Interviewer: The target is an acyl-CoA thioesterase from a Chloroflexota bacterium: MTHFRFWFEMPVRYSDLDAQGHVNNAVYFSFLEQARIEYMRALGIWRVEDNLLSIGTIVAEATCTYKRPILLGQTVRIGARVTRLGNKSYDFEYQMLVNGVEAATARTVQVAYDYATGQSIRVPDDWREKIRAFEHNPDL

The starting nanobody, numbered sequentially, is: EVQLVESGGGLVQAGGSLRLSCVASGIDVSEYQLAWYRQPPGNERDWVATILFEVTRYADSVKGRFTVSRDNAKNTLYLQMNSLEPEDTATYYCWDGGHEIWGQGTLVTVSS

Folding the sequences together gives this model.
Amino acid sequence: MTHFRFWFEMPVRYSDLDAQGHVNNAVYFSFLEQARIEYMRALGIWRVEDNLLSIGTIVAEATCTYKRPILLGQTVRIGARVTRLGNKSYDFEYQMLVNGVEAATARTVQVAYDYATGQSIRVPDDWREKIRAFEHNPDL
Amino acid sequence: EVQLVESGGGLVQAGGSLRLSCVASGIDVSEYQLAWYRQPPGNERDWVATILFEVTRYADSVKGRFTVSRDNAKNTLYLQMNSLEPEDTATYYCWDGGHEIWGQGTLVTVSS
């Protein structure tokens, strides 16, 4: 069992569904984004009151492996963790559960980004410290 | 071993208030994501509220009425429930996301 220390819960909305009554495959990435934002907010890396234009991150890569459809009336529990801290980039891994059963797994690559200059930057040292303290992962 | 023990459930009239407690052992409540879930009779367990560090989150059905908090010195998680409605009737569970451990639950019954 993959160990996640952060979890985010969200209900499925009618607007999330495709014509077949399942959550649209592209919407899974919106679920990942919300979980990632809440992870960063909890660690104090991002705050809603700190102007979103200075958030300092962009997605370079995203993948999702779909295992079971997600349906209206269900709540998705999304585990999120940082698994790599590079120079300008860092990786998230995710697990989506519905009723305790794995519905999807995913990975995103984030790049630290300075929106004022329009350039990628080294992942800030305070981000690294907060992530390392939270994840309790010696490989980070 | 991590253990979570809920208490404070009971019978309360609609519009009333109740405070639930979850005493933790084997973990430091200040370092882990903790949450409240509830299971209405005959239904699935639903997420209610979460706390991690300084950030709290709430299900839409309880926003403005419920407040999650913790007392680090007592290693205890709380759920303050105000303006209770019959639909809040459920067994309430404390949950530790870091170890995926559940408490035993405490029953809240809201009478009309």

Designer: Every structure and outcome here is a computed prediction, not a laboratory measurement.

Interviewer: The binder's Glu100, in CDR3, only grazes target Trp7. Summarise the binding consequence of Glu100 to Tyr.

Designer: Predicted binding is essentially unaltered, so the parent, our best design so far, stays. Tyrosine hydrogen-bonds to the backbone of target Thr2 and Phe4 and lies against His3 and Trp7, for no evident benefit.

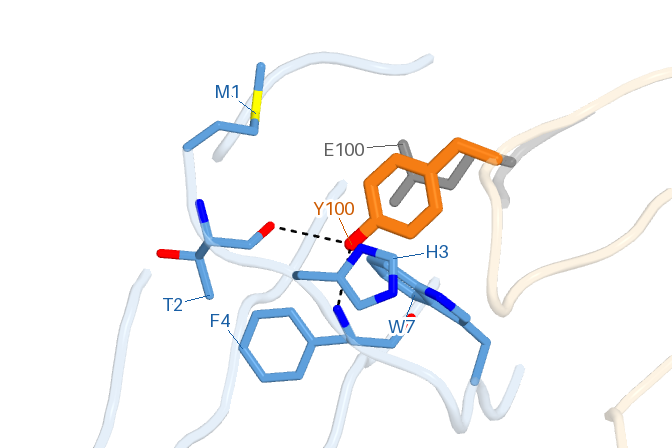
Glu100 to Tyr near Thr2, His3, Phe4 and Trp7, with the old side chain gray, the new one orange and target residues blue. Throughout, dashed lines are the polar contacts of just the one model drawn; the text counts only contacts that most of the models share.

Interviewer: In CDR3, Gly97's backbone hydrogen-bonds to target Trp7. My colleague thinks Gly97 to Arg binds more poorly than the parent. Is that true?

Designer: Yes, far more poorly in the prediction, which finds no reliable binding arrangement. Arginine may simply not fit there.

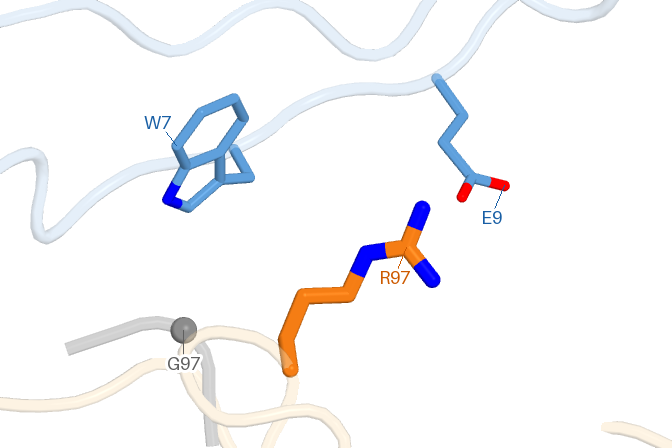
Gly97 to Arg, with target Trp7 and Glu9.

Interviewer: Arg57, in CDR2, hydrogen-bonds to the target's Trp7 backbone, rests on Phe8 and forms a salt bridge with Glu9. Does Arg57 to Phe gain or lose affinity?

Designer: It loses predicted affinity heavily, and its placement becomes uncertain. Phenylalanine's side chain can supply neither polar interaction, which probably matters.

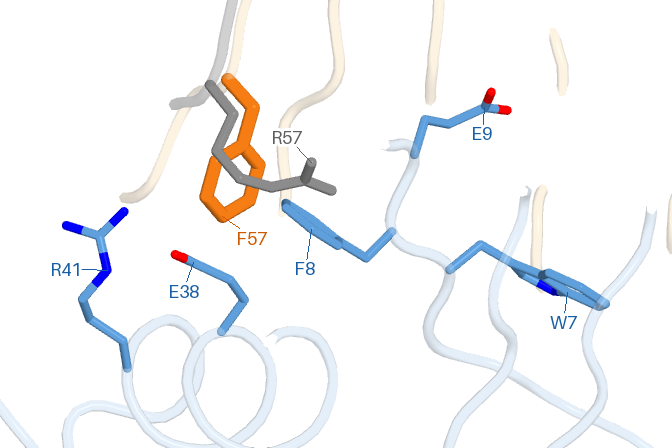
Arg57 to Phe, with target Trp7, Phe8 and Glu9.

Interviewer: Phe53, in CDR2, sits against the target's helical residues Leu43 and Phe134. What follows from Phe53 to Tyr?

Designer: Enhanced predicted binding, making this the new parent. Tyrosine keeps both contacts, while binder Tyr32 leaves target Arg5 to touch and hydrogen-bond with His136. The ring presumably preserves the hydrophobic fit, though the hydroxyl's contribution is unclear.

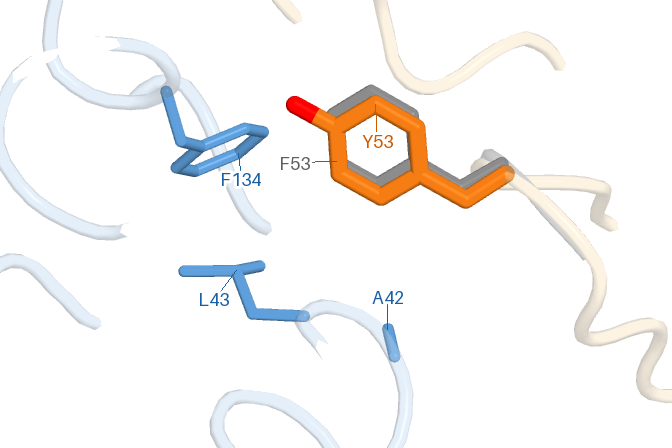
Phe53 to Tyr, with target Leu43 and Phe134.

Interviewer: In this parent, Glu100 brushes target Phe4 and Trp7. Is my colleague right to suspect that Glu100 to Ile weakens binding?

Designer: Yes, the predicted drop is large. Isoleucine hardly reaches Trp7, and binder Tyr32 loses its hydrogen bond to target His136. Such small changes don't explain so large a drop.

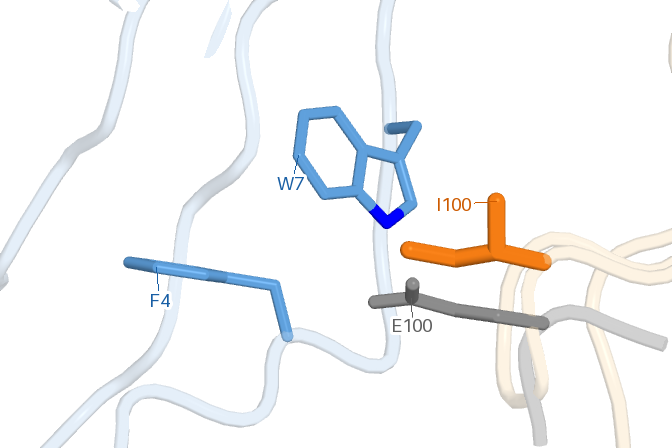
Glu100 to Ile, with target Phe4 and Trp7.

Interviewer: Arg57 still bonds to the target's Trp7 backbone and touches Phe8. Tell me whether Arg57 to Pro gains or loses affinity.

Designer: It is predicted to lose a great deal, with no dependable complex emerging. Proline lacks arginine's reach and hydrogen-bond donors, and may also distort the backbone.

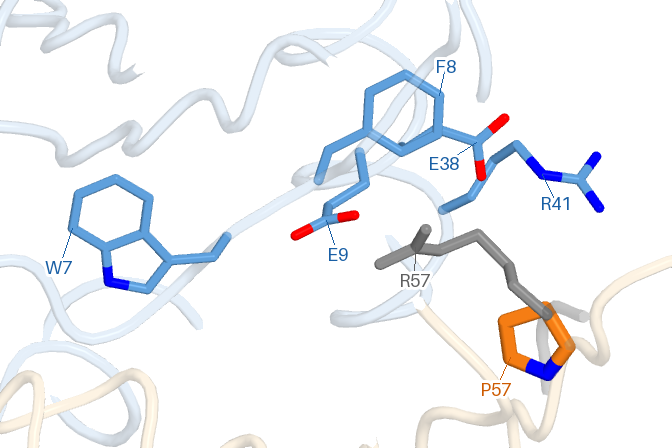
Arg57 to Pro, with target Trp7 and Phe8.

Interviewer: Leu52, in CDR2, nestles against target Phe6, Ala42 and Phe134. Sum up Leu52 to Met.

Designer: Greatly reduced binding, as modelled. Methionine touches the same residues, so the contacts offer no explanation. Perhaps branched leucine fills this hydrophobic patch better than a flexible, unbranched chain.

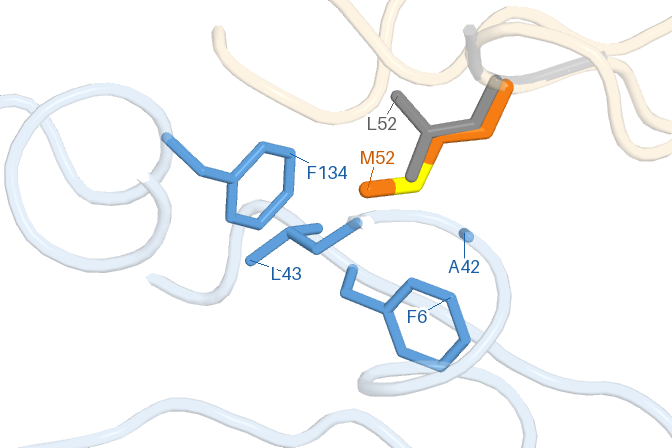
Leu52 to Met, with target Phe6, Ala42 and Phe134.

Interviewer: Gly98, in CDR3, makes a backbone hydrogen bond to target His3. My colleague expects poorer binding from Gly98 to Arg. Your opinion?

Designer: The prediction agrees. Arginine lies against target Arg5, bringing positive charges together, a likely penalty. The His3 bond disappears, as does binder Tyr32's bond to target His136.

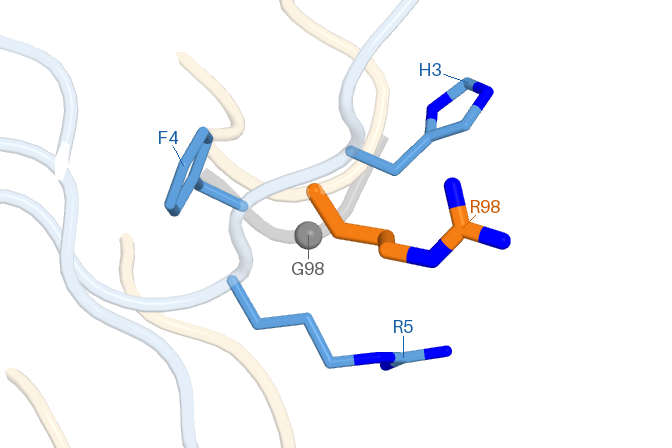
Gly98 to Arg, with target His3 and Arg5.

Interviewer: Back at Arg57, which engages the target's strand at Trp7 and Phe8, does Arg57 to Asn raise or lower affinity?

Designer: It lowers predicted affinity. Asparagine hydrogen-bonds to target Arg41 instead, and binder Tyr32's bond to target His136 goes. It seems too short to reach the strand.

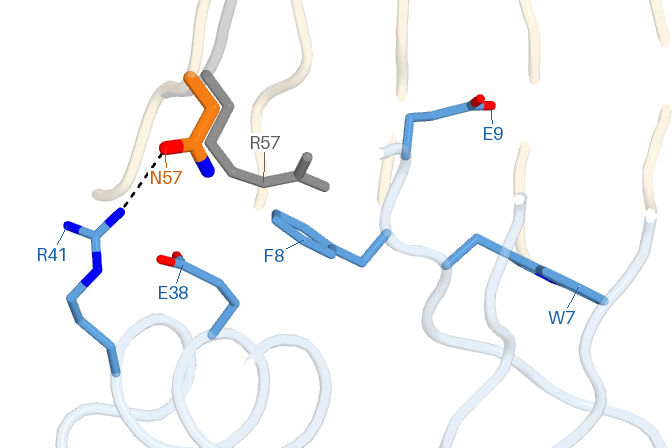
Arg57 to Asn, with target Trp7, Phe8 and Arg41.

Interviewer: Tyr53 rests on target Leu43 and Phe134. What is the consequence of Tyr53 to Trp?

Designer: Sharply reduced predicted binding, without a trustworthy docked structure. The double ring is probably too bulky for this spot.

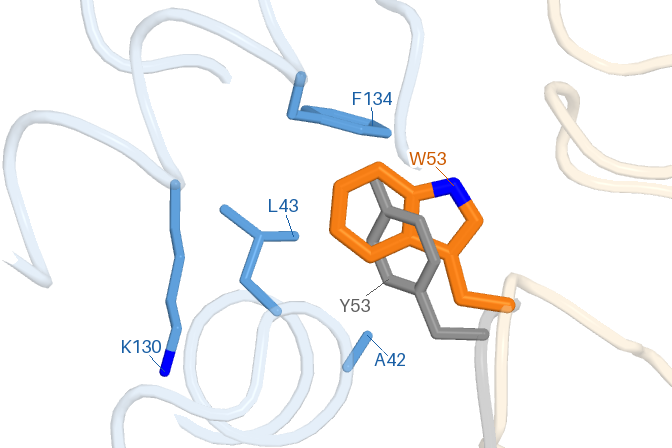
Tyr53 to Trp, with target Leu43 and Phe134.

Interviewer: Gly97 now only skims target Phe4, Arg5 and Trp7. Does Gly97 to Asn bind more poorly, as my colleague believes?

Designer: Yes, it is computed to be weaker. Asparagine contacts target Trp7 and hydrogen-bonds to Arg77, and binder Arg57 gains a bond to the target's Glu9 backbone. But binder Trp95 loses its packing on Trp7, suggesting that a side chain here crowds out a useful contact.

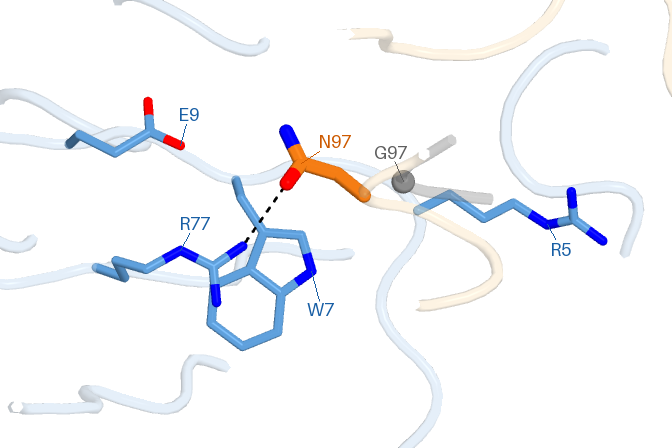
Gly97 to Asn, with target Trp7 and Arg77.

Interviewer: Given Tyr53's contact with target Leu43 and Phe134, does Tyr53 to Ser gain or lose affinity?

Designer: The predicted loss is large, and the binder finds no convincing position. Serine likely leaves that hydrophobic surface uncovered. With tryptophan also faring badly, a single aromatic ring looks the best size.

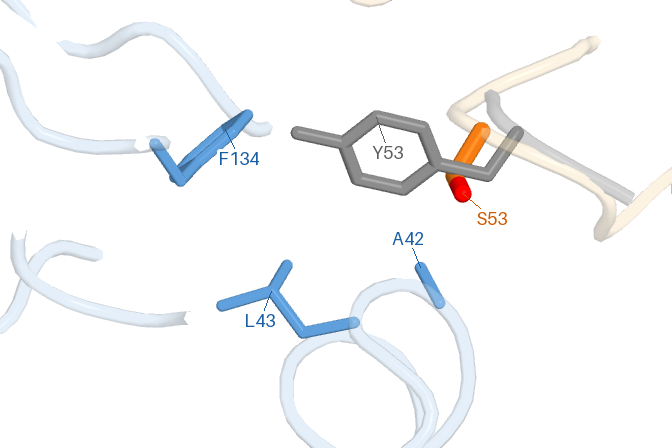
Tyr53 to Ser, with target Leu43 and Phe134.

Interviewer: Summarise Arg57 to Thr, replacing the side chain that meets target Trp7 and Phe8.

Designer: Reduced binding is predicted. Threonine merely grazes target Arg41, and binder Tyr32's bond to target His136 is lost. None of the replacements tried appears to combine arginine's length and hydrogen bonding.

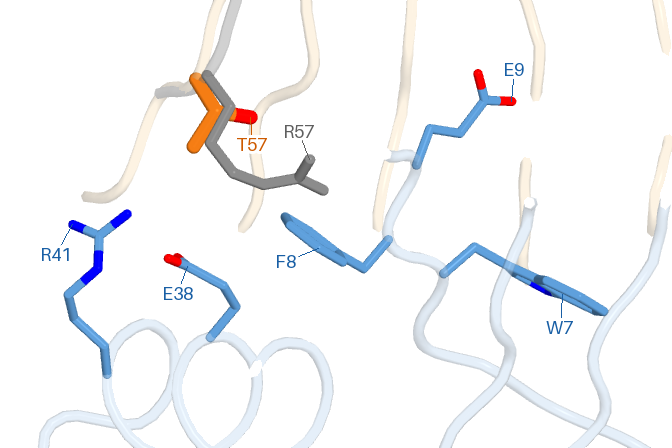
Arg57 to Thr, with target Trp7, Phe8 and Arg41.

Interviewer: Tyr32, in CDR1, touches and hydrogen-bonds to target His136. My colleague thinks Tyr32 to Met binds less well. Do you?

Designer: No, predicted binding is comparable, and the parent stays. Methionine settles against target Arg5, while binder Trp95 gains contact with target Arg77. The His136 bond therefore seems dispensable.

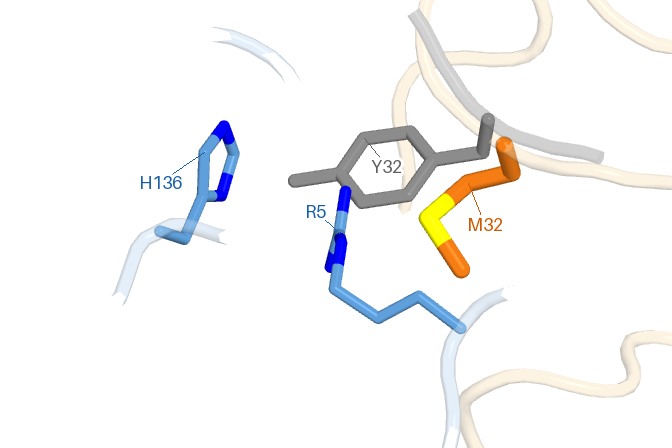
Tyr32 to Met, with target Arg5 and His136.

Interviewer: On the Tyr53 parent, where Gly97 lightly touches target Phe4, Arg5 and Trp7, does Gly97 to Arg gain or lose affinity?

Designer: It loses heavily in the prediction, again with no credible complex. Together with the asparagine variant, this suggests little room beside Trp7.

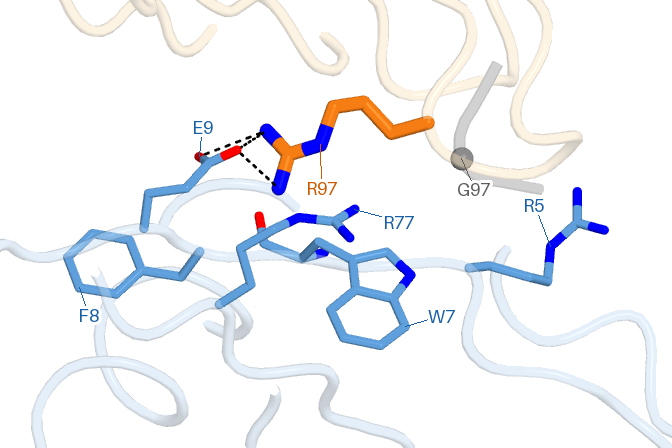
Gly97 to Arg, with target Arg5, Trp7 and Arg77.

Interviewer: And Glu100 to Tyr on this parent, where glutamate just brushes target Phe4 and Trp7?

Designer: Predicted binding is about the same, so the mutation is not kept. Tyrosine leans on Trp7 without the earlier backbone bonds. This position tolerates tyrosine but not isoleucine, for reasons the contacts don't reveal.

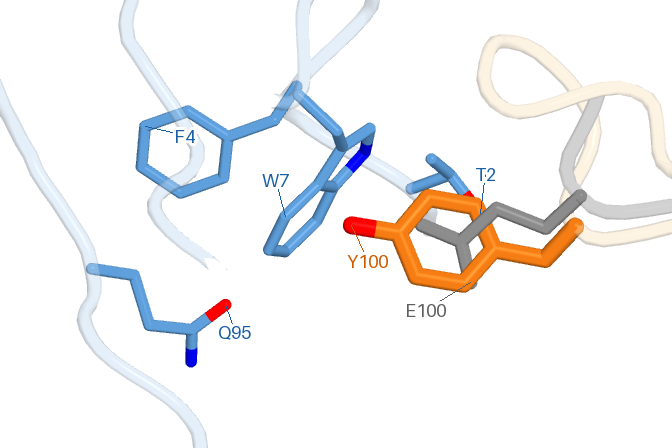
Glu100 to Tyr, with target Phe4 and Trp7.

Interviewer: Gly98 has its backbone bond to target His3. Is my colleague right that Gly98 to Ala binds more poorly?

Designer: No, it is predicted to bind more strongly, and the mutation is kept. Alanine retains the His3 bond and adds contact with target Arg5, although binder Tyr32 loses its bond to target His136. A methyl group probably supplies packing without arginine's charge repulsion.

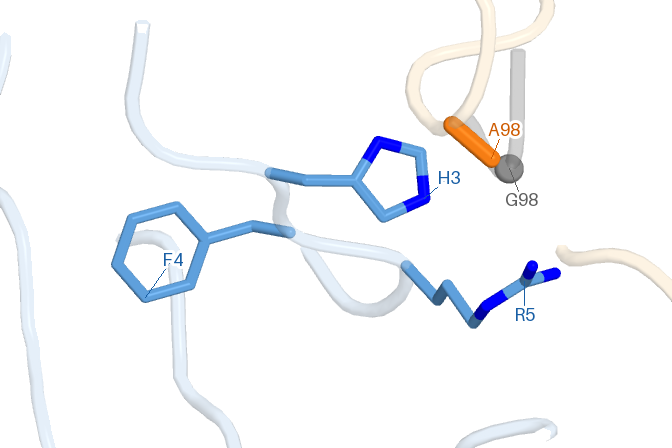
Gly98 to Ala, with target His3 and Arg5.

Interviewer: Which design comes out best overall?

Designer: The one carrying Phe53 to Tyr and Gly98 to Ala. It has a confidently modelled interface and is predicted to bind far better than the starting nanobody: EVQLVESGGGLVQAGGSLRLSCVASGIDVSEYQLAWYRQPPGNERDWVATILYEVTRYADSVKGRFTVSRDNAKNTLYLQMNSLEPEDTATYYCWDGAHEIWGQGTLVTVSS

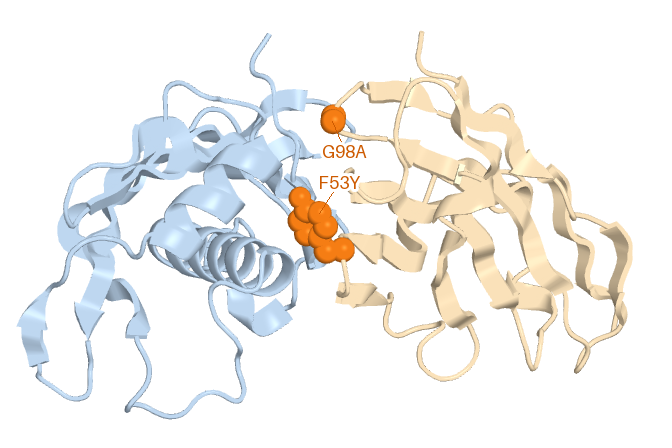
The final complex, with the target pale blue, the binder pale orange and the changed side chains as orange spheres.

Interviewer: What does this target want from a binder?

Designer: The predictions favor hydrogen bonds and packing along the target's strand from Phe6 to Glu9. Binder Gln33 and Arg57 both bond to the Trp7 backbone, and position 57 prefers long, polar arginine. Binder Trp95 lies against target Trp7 and Arg77, while framework Tyr37 and Trp47 meet target Glu9. Of these, only Arg57 is probed by mutation.

On the hydrophobic patch of target Phe6, Ala42, Leu43 and Phe134, they favor leucine at binder position 52 and a single aromatic ring, preferably tyrosine, at 53. In CDR3 they favor small residues: glycine at 97, and alanine at 98 beside target Arg5. Position 32 accepts tyrosine or methionine, and 100 accepts glutamate or tyrosine.

They argue against replacing Arg57, methionine at 52, a much larger or smaller residue at 53, bulk at 97, positive charge at 98 and isoleucine at 100.